Scientist: The target is a DUF6961 family protein from Sphingobium, possibly just one domain of it. Its site is a mostly helical surface mixing hydrophobic and acidic side chains.

Target: MPALTDCELWAIAAKVMDAEGDDVGEFLIERVHALTQAGDDEGVMMWLAVADRVQQLMLGKPRDPKEIN

Starting minibinder, 92 residues: MSPEERRELQIANILRAQFIYLAIQRKKKPEVLLTIDGKPYYFVLRKLGENRWQLTLKDEKRRVLKEVEVDSQGNDRIAQEKAKEAILEELA

The two are predicted to dock like this:
């Protein structure tokens, strides 16, 4: 299966943050855990890449959300 | 992939997920159950300070098998690697 592009990974990260809200961390760790137990290495790599991007969106480059319409 | 390589990969991936979890979900301590060679273990990660992390490895009855403090030295991947090495040493 072809790897997702950077653009696709950012889109997934934003979508997951919006869909899961305060539960996004729990969602991400549960997905990685389940895929790890299943031996789905490609799925784990994808979801870790998504998780990295969620972390960046939440913490690494915060802008004042009230100023962003 | 050898069983040893798969065990190392599984541990590395779970630790990376736990570090990200703590960065995002600061209200909870992530406890992850991972079955290694047919035996369940709990991995508990705590952030003790800016560059200080504590990993606790527990058995299936949540009894502590190993507790290690690691220094990230400004890069969480360093702490992840040190924690992985400590776990692999305990499970060897």
């Amino acid at each position: 299966m072809p790897a997702l592009t950077d653009c696709e990974l950012w889109a997934i990260a934003a979508k997951v943050m919006d869909a899961e809200g305060d539960d996004v961390g729990e969602f991400l760790i549960e997905r990685v855990h389940a895929l790890t137990q299943a031996g789905d290495d490609e799925g784990v790599m994808m979801w870790l890449a998504v998780a990295d991007r969620v972390q960046q969106l939440m913490l690494g480059k915060p802008r004042d959300p009230k100023e962003i319409n | 992939m050898s069983p040893e390589e798969r065990r190392e990969l599984q541990i590395a991936n779970i630790l990376r997920a736990q570090f990200i979890y703590l960065a995002i979900q600061r209200k909870k301590k992530p406890e992850v159950l991972l079955t290694i060679d047919g035996k369940p273990y709990y991995f508990v990660l705590r952030k003790l300070g800016e560059n200080r992390w504590q990993l606790t490895l527990k058995d299936e009855k949540r009894r502590v098998l190993k507790e290690v403090e690691v220094d990230s030295q400004g890069n969480d991947r360093i702490a992840q690697e040190k924690a992985k090495e400590a776990i692999l040493e305990e499970l060897a």

How do they meet?

Colleague: The binder's first helix lies along the target's Ile29, Val32, Thr36, Val44 and Leu48, with salt bridges to Asp41 and Asp52. A binder strand adds backbone hydrogen bonds to the target's His33 and Gln37. All structures and outcomes here come from computer predictions, not measurements.

Scientist: What does N13S+A17W do to the binder?

Colleague: That mutant ranks far lower, with no reliable placement. Asn13 originally touches the target's Val44 and Leu48, and Ala17 its Val32. Tryptophan may overcrowd alanine's space, but the swaps aren't tested separately.

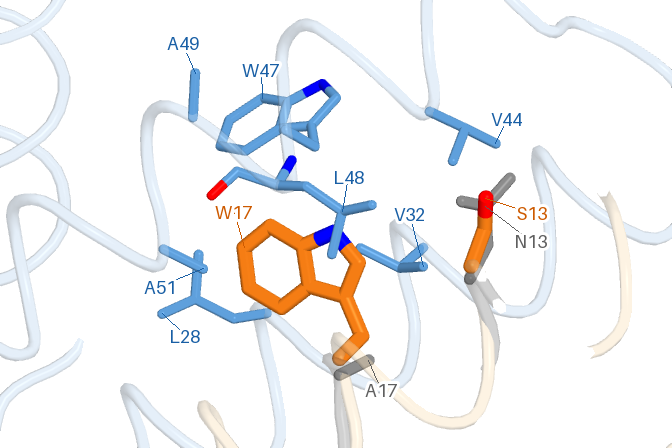
N13S+A17W laid onto the earlier pose near the target's Val32, Val44 and Leu48, with old side chains gray, new ones orange and target residues blue. Dashes in these pictures mark polar contacts in a single prediction; the discussion ignores those that don't recur across predictions.

Scientist: And A83L?

Colleague: It ranks higher and becomes the baseline. Neither residue, in the binder's second helix, steadily touches the target, though binder Gln25 gains contact with the target's Glu26. Leucine may fill out the binder's own fold.

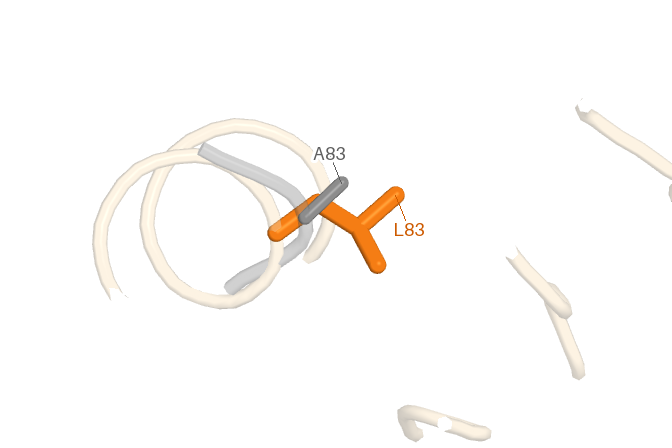
A83L, with no target residue close enough to draw.

Scientist: What about R16K?

Colleague: It is predicted to destabilize the complex. Both side chains rest against the target's Leu48, and binder Arg26 gains a salt bridge to the target's Asp22. The contacts don't explain the drop.

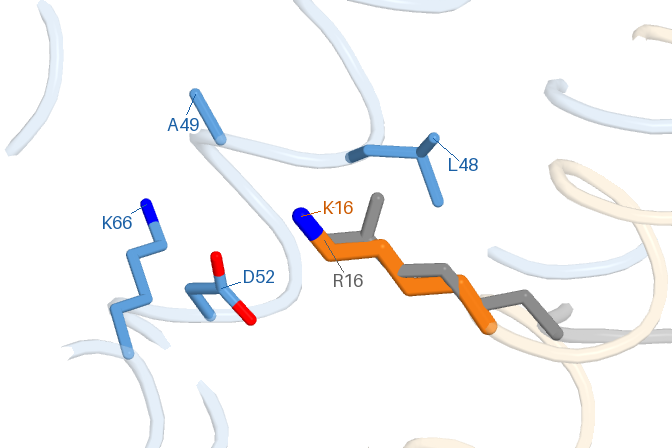
R16K beside the target's Leu48 and Asp52.

Scientist: How does Y21W fare?

Colleague: It ranks lower. Tryptophan still covers the target's Gly25, Glu26 and Ile29, but tyrosine's hydrogen bond to Glu26 disappears, as does binder Gln25's contact there. The hydroxyl seems to suit that acidic neighbor.

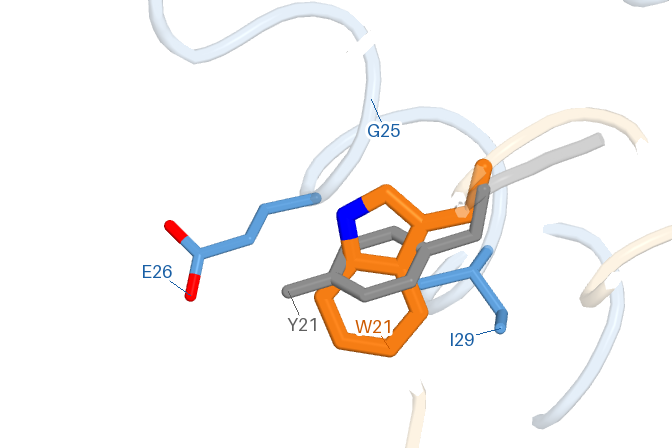
Y21W with the target's Gly25, Glu26 and Ile29.

Scientist: And S72T?

Colleague: The prediction is a less stable complex. This loop position has no steady target contact either way. Binder Gln25 loses touch with the target's Glu26, but the cause of the decline is unclear.

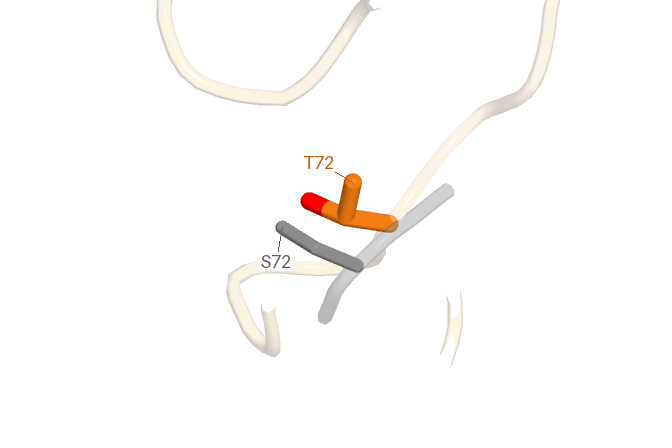
S72T, with no target residue within drawing range.

Scientist: What happens with Q10S?

Colleague: The ranking hardly moves, so Gln10 stays. Glutamine leans on the target's Thr36, while the shorter serine only grazes it, suggesting that contact contributes little.

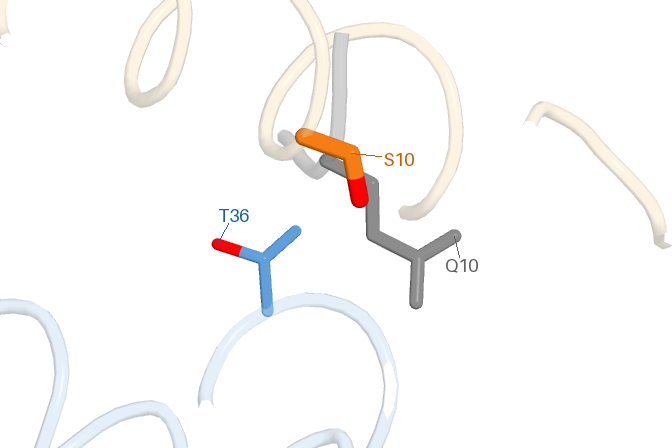
Q10S next to the target's Thr36.

Scientist: What about I20P+K27I?

Colleague: It ranks far below the baseline, and its position on the target becomes uncertain. Ile20 normally sits against the target's Ala51, Asp52 and Gln55, while loop residue Lys27 just brushes its Glu26. Proline probably disrupts the helix, though the swaps' effects can't be separated.

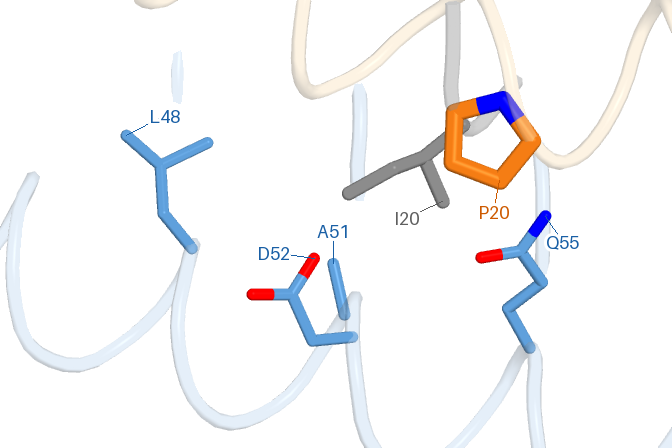
I20P near the target's Ala51, Asp52 and Gln55.

Scientist: And Q18S+I20A?

Colleague: This mutant is predicted to destabilize the complex greatly, leaving no trustworthy arrangement. Gln18 only skims the target's Ile29. Alanine suits helices, so losing Ile20's bulk against the target's Ala51 is a plausible cause, though not an isolated one.

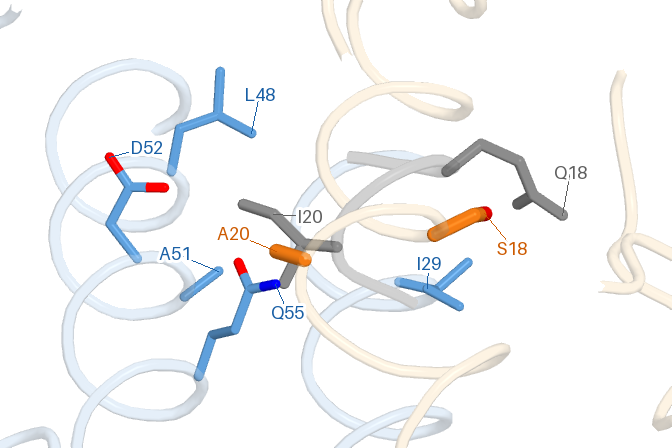
Q18S+I20A with the target's Ile29, Ala51, Asp52 and Gln55.

Scientist: How about A23N+I24L?

Colleague: It ranks about level and isn't kept. Asn23 hydrogen-bonds to the target's Gln55, which alanine scarcely reaches. Leu24 retains the target's Gln55 and Met58, trading Gly25 for Val54 and Leu59. New contacts don't necessarily bring a gain.

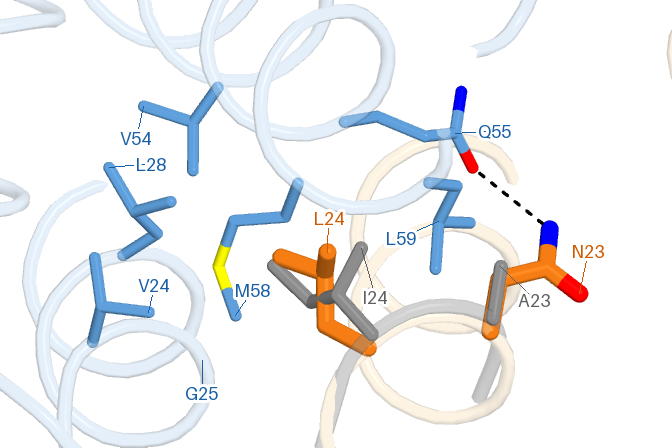
A23N+I24L by the target's Val54, Gln55, Met58 and Leu59.

Scientist: What does Y21P do?

Colleague: It ranks much lower. Proline touches the target's Gly25 and Ile29 but loses Glu26 entirely, and binder residues 20, 24 and 25 also shed contacts. Lacking a backbone NH, proline likely distorts the helix as well.

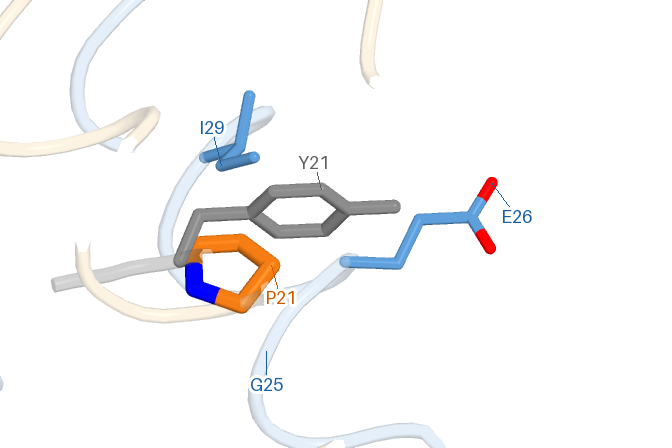
Y21P facing the target's Gly25, Glu26 and Ile29.

Scientist: And Q25M?

Colleague: Predicted stability is essentially unchanged, and the baseline stands. Methionine keeps contact with the target's Gly25 but gives up this loop residue's hydrogen bonds to the backbone of Asp22, Gly25 and Glu26. Those bonds appear dispensable.

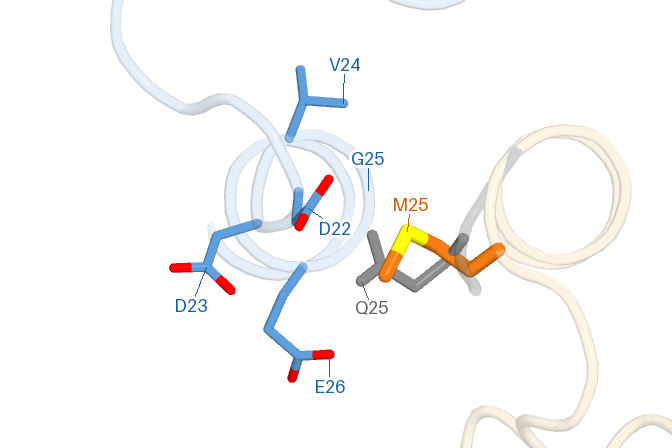
Q25M near the target's Asp22, Gly25 and Glu26.

Scientist: What about N13E+I14T?

Colleague: The pair ranks lower. Glu13 gains a hydrogen bond to the target's Thr36, but leaves Leu48 and brings negative charge close to Asp41. Thr14 loses isoleucine's contact with the target's His33 and hardly reaches Thr36. Repulsion, thinner packing or both could be responsible.

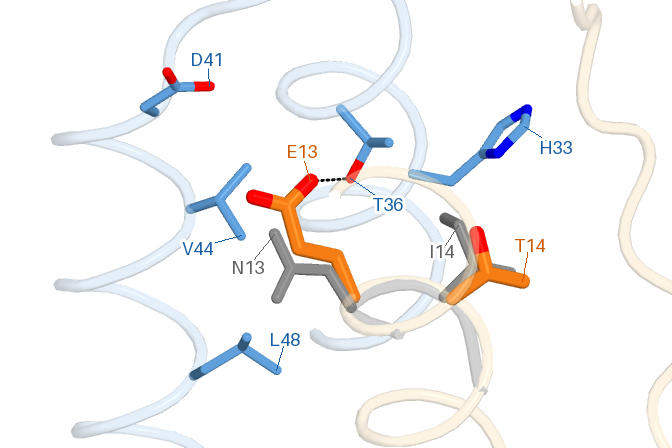
N13E+I14T with the target's His33, Thr36 and Asp41.

Scientist: And N13Y?

Colleague: It is predicted to stabilize the complex, and joins A83L in the baseline. Tyrosine gives up the target's Leu48 but spans Thr36, Asp41 and Val44, hydrogen-bonding to Asp41. A ring with a polar tip seems well matched to this mixed patch.

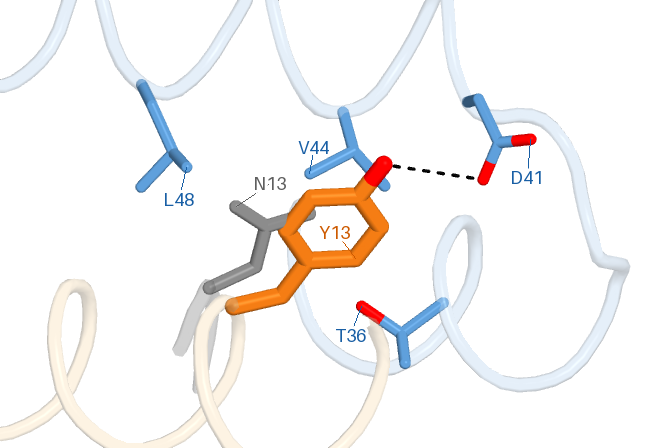
N13Y among the target's Thr36, Asp41 and Val44.

Scientist: How does R16T compare?

Colleague: Its rank falls steeply, and the binder has no dependable placement. In this baseline, Arg16 lies over the target's Leu48 and forms a salt bridge with Asp52. Threonine is probably too short to do both jobs, and it suits helices poorly.

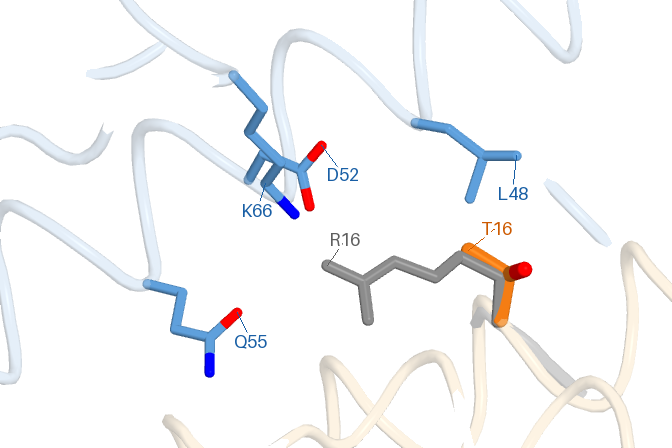
R16T laid onto the earlier pose near the target's Leu48 and Asp52.

Scientist: What about R16H+Q18M?

Colleague: This mutant ranks higher, so both swaps carry forward. His16 stays on the target's Leu48 and replaces the Asp52 salt bridge with a hydrogen bond. Met18, like glutamine, only brushes the target's Ile29. Neither swap can take the credit alone.

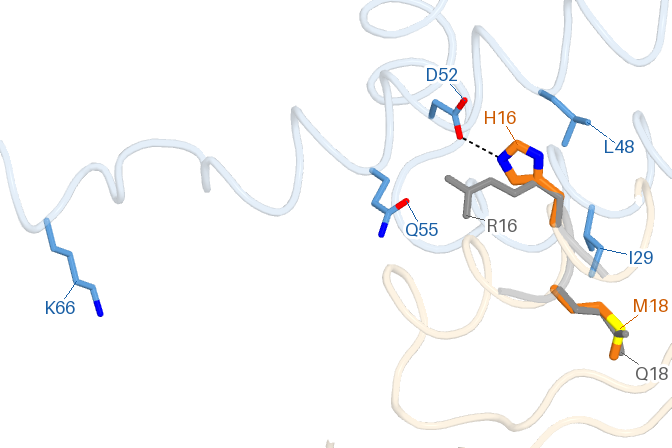
R16H+Q18M with the target's Ile29, Leu48 and Asp52.

Scientist: And I24T?

Colleague: A large destabilization is predicted. Isoleucine rests on the target's Met58, whereas threonine hydrogen-bonds to its Asp22 backbone. The binder shifts, with Arg6 and Gln10 leaving the target's Asp41 and Thr36 for Met45. Since leucine was tolerated alongside A23N, position 24 seems to need hydrophobic bulk.

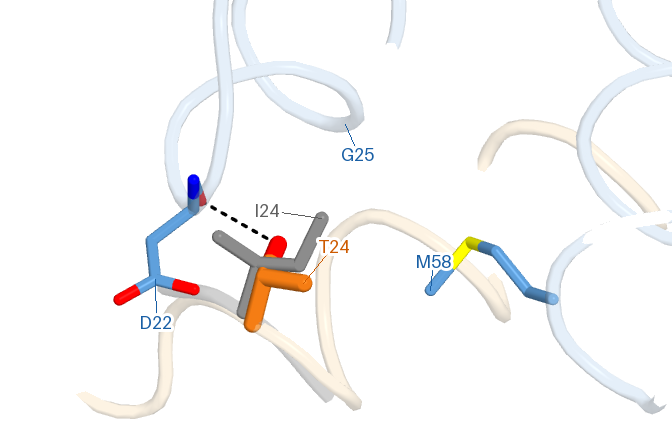
I24T, with the old binder laid onto the new pose, near the target's Asp22 and Met58.

Scientist: What does Y13F do?

Colleague: It ranks far lower. Without the hydroxyl, the bond to the target's Asp41 is gone, and the ring settles among the target's Leu28, Val32, Trp47 and Leu48. The binder moves, pulling Ile14 off the target's His33 and Thr36. The hydroxyl may keep a large ring from straying into that greasier patch.

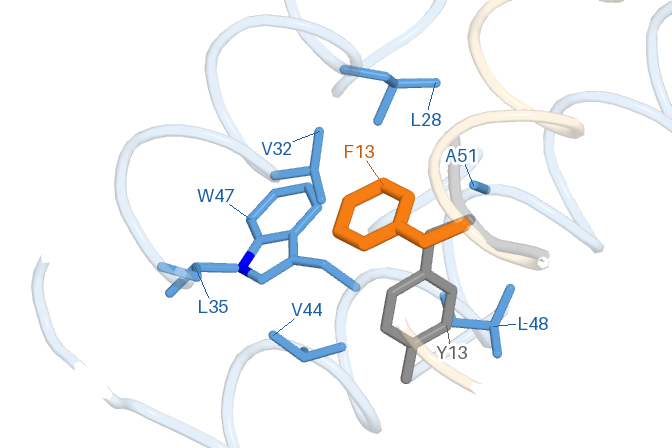
Y13F, with the old binder laid onto the new pose, by the target's Leu28, Val32, Trp47 and Leu48.

Scientist: And H16R+Q25W?

Colleague: It ranks below the baseline. Arg16 keeps the target's Leu48 and restores the Asp52 salt bridge. Trp25 loses glutamine's bond to the target's Asp22 backbone and only grazes Asp22 and Gly25. With both swaps present, this doesn't establish that histidine beats arginine.

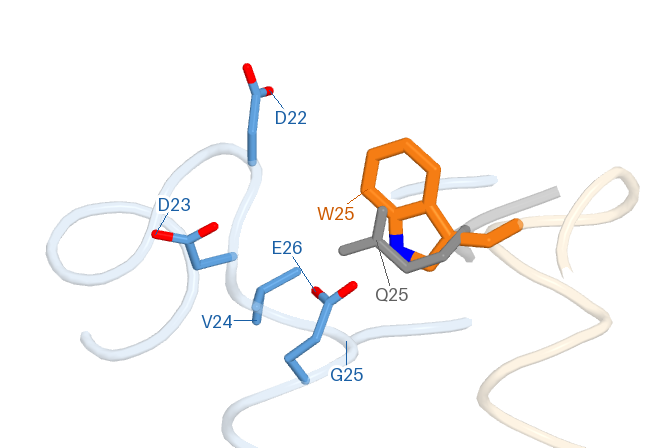
Q25W beside the target's Asp22 and Gly25.

Scientist: Which design comes out on top?

Colleague: The one carrying N13Y+R16H+Q18M+A83L, which ranks far higher than the start and has a confidently predicted interface.

Final sequence: MSPEERRELQIAYILHAMFIYLAIQRKKKPEVLLTIDGKPYYFVLRKLGENRWQLTLKDEKRRVLKEVEVDSQGNDRIAQEKLKEAILEELA

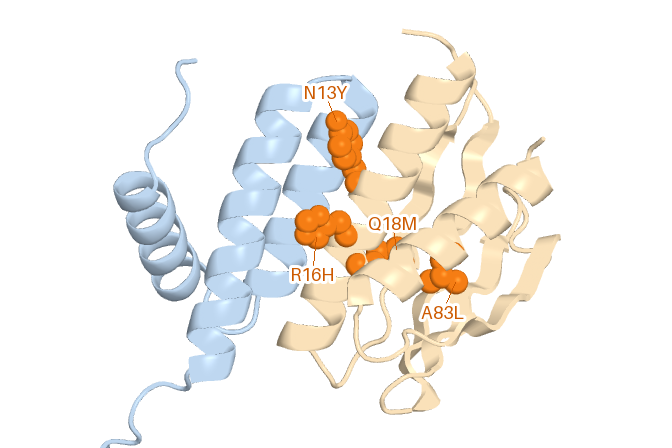
The final complex, with the target pale blue, the binder pale orange and changed side chains as orange spheres.

Scientist: So what does this target want from a binder?

Colleague: The predictions favor an unbroken helix that covers hydrophobic patches and offers hydrogen bonds to nearby acids. That means binder Tyr13 reaching the target's Asp41, Tyr21 reaching its Glu26, and histidine or arginine at 16 spanning its Leu48 and Asp52. Position 24 favors hydrophobic bulk against the target's Met58. Paired swaps suggest, less firmly, keeping Ile14, Ile20 and a small residue at 17. Leu83 helps away from the interface, while position 10 tolerates serine and 25 methionine.

The predictions argue against proline in that helix, threonine at 16 or 24, replacing either tyrosine with the other aromatics tried, and probably negative charge beside the target's Asp41.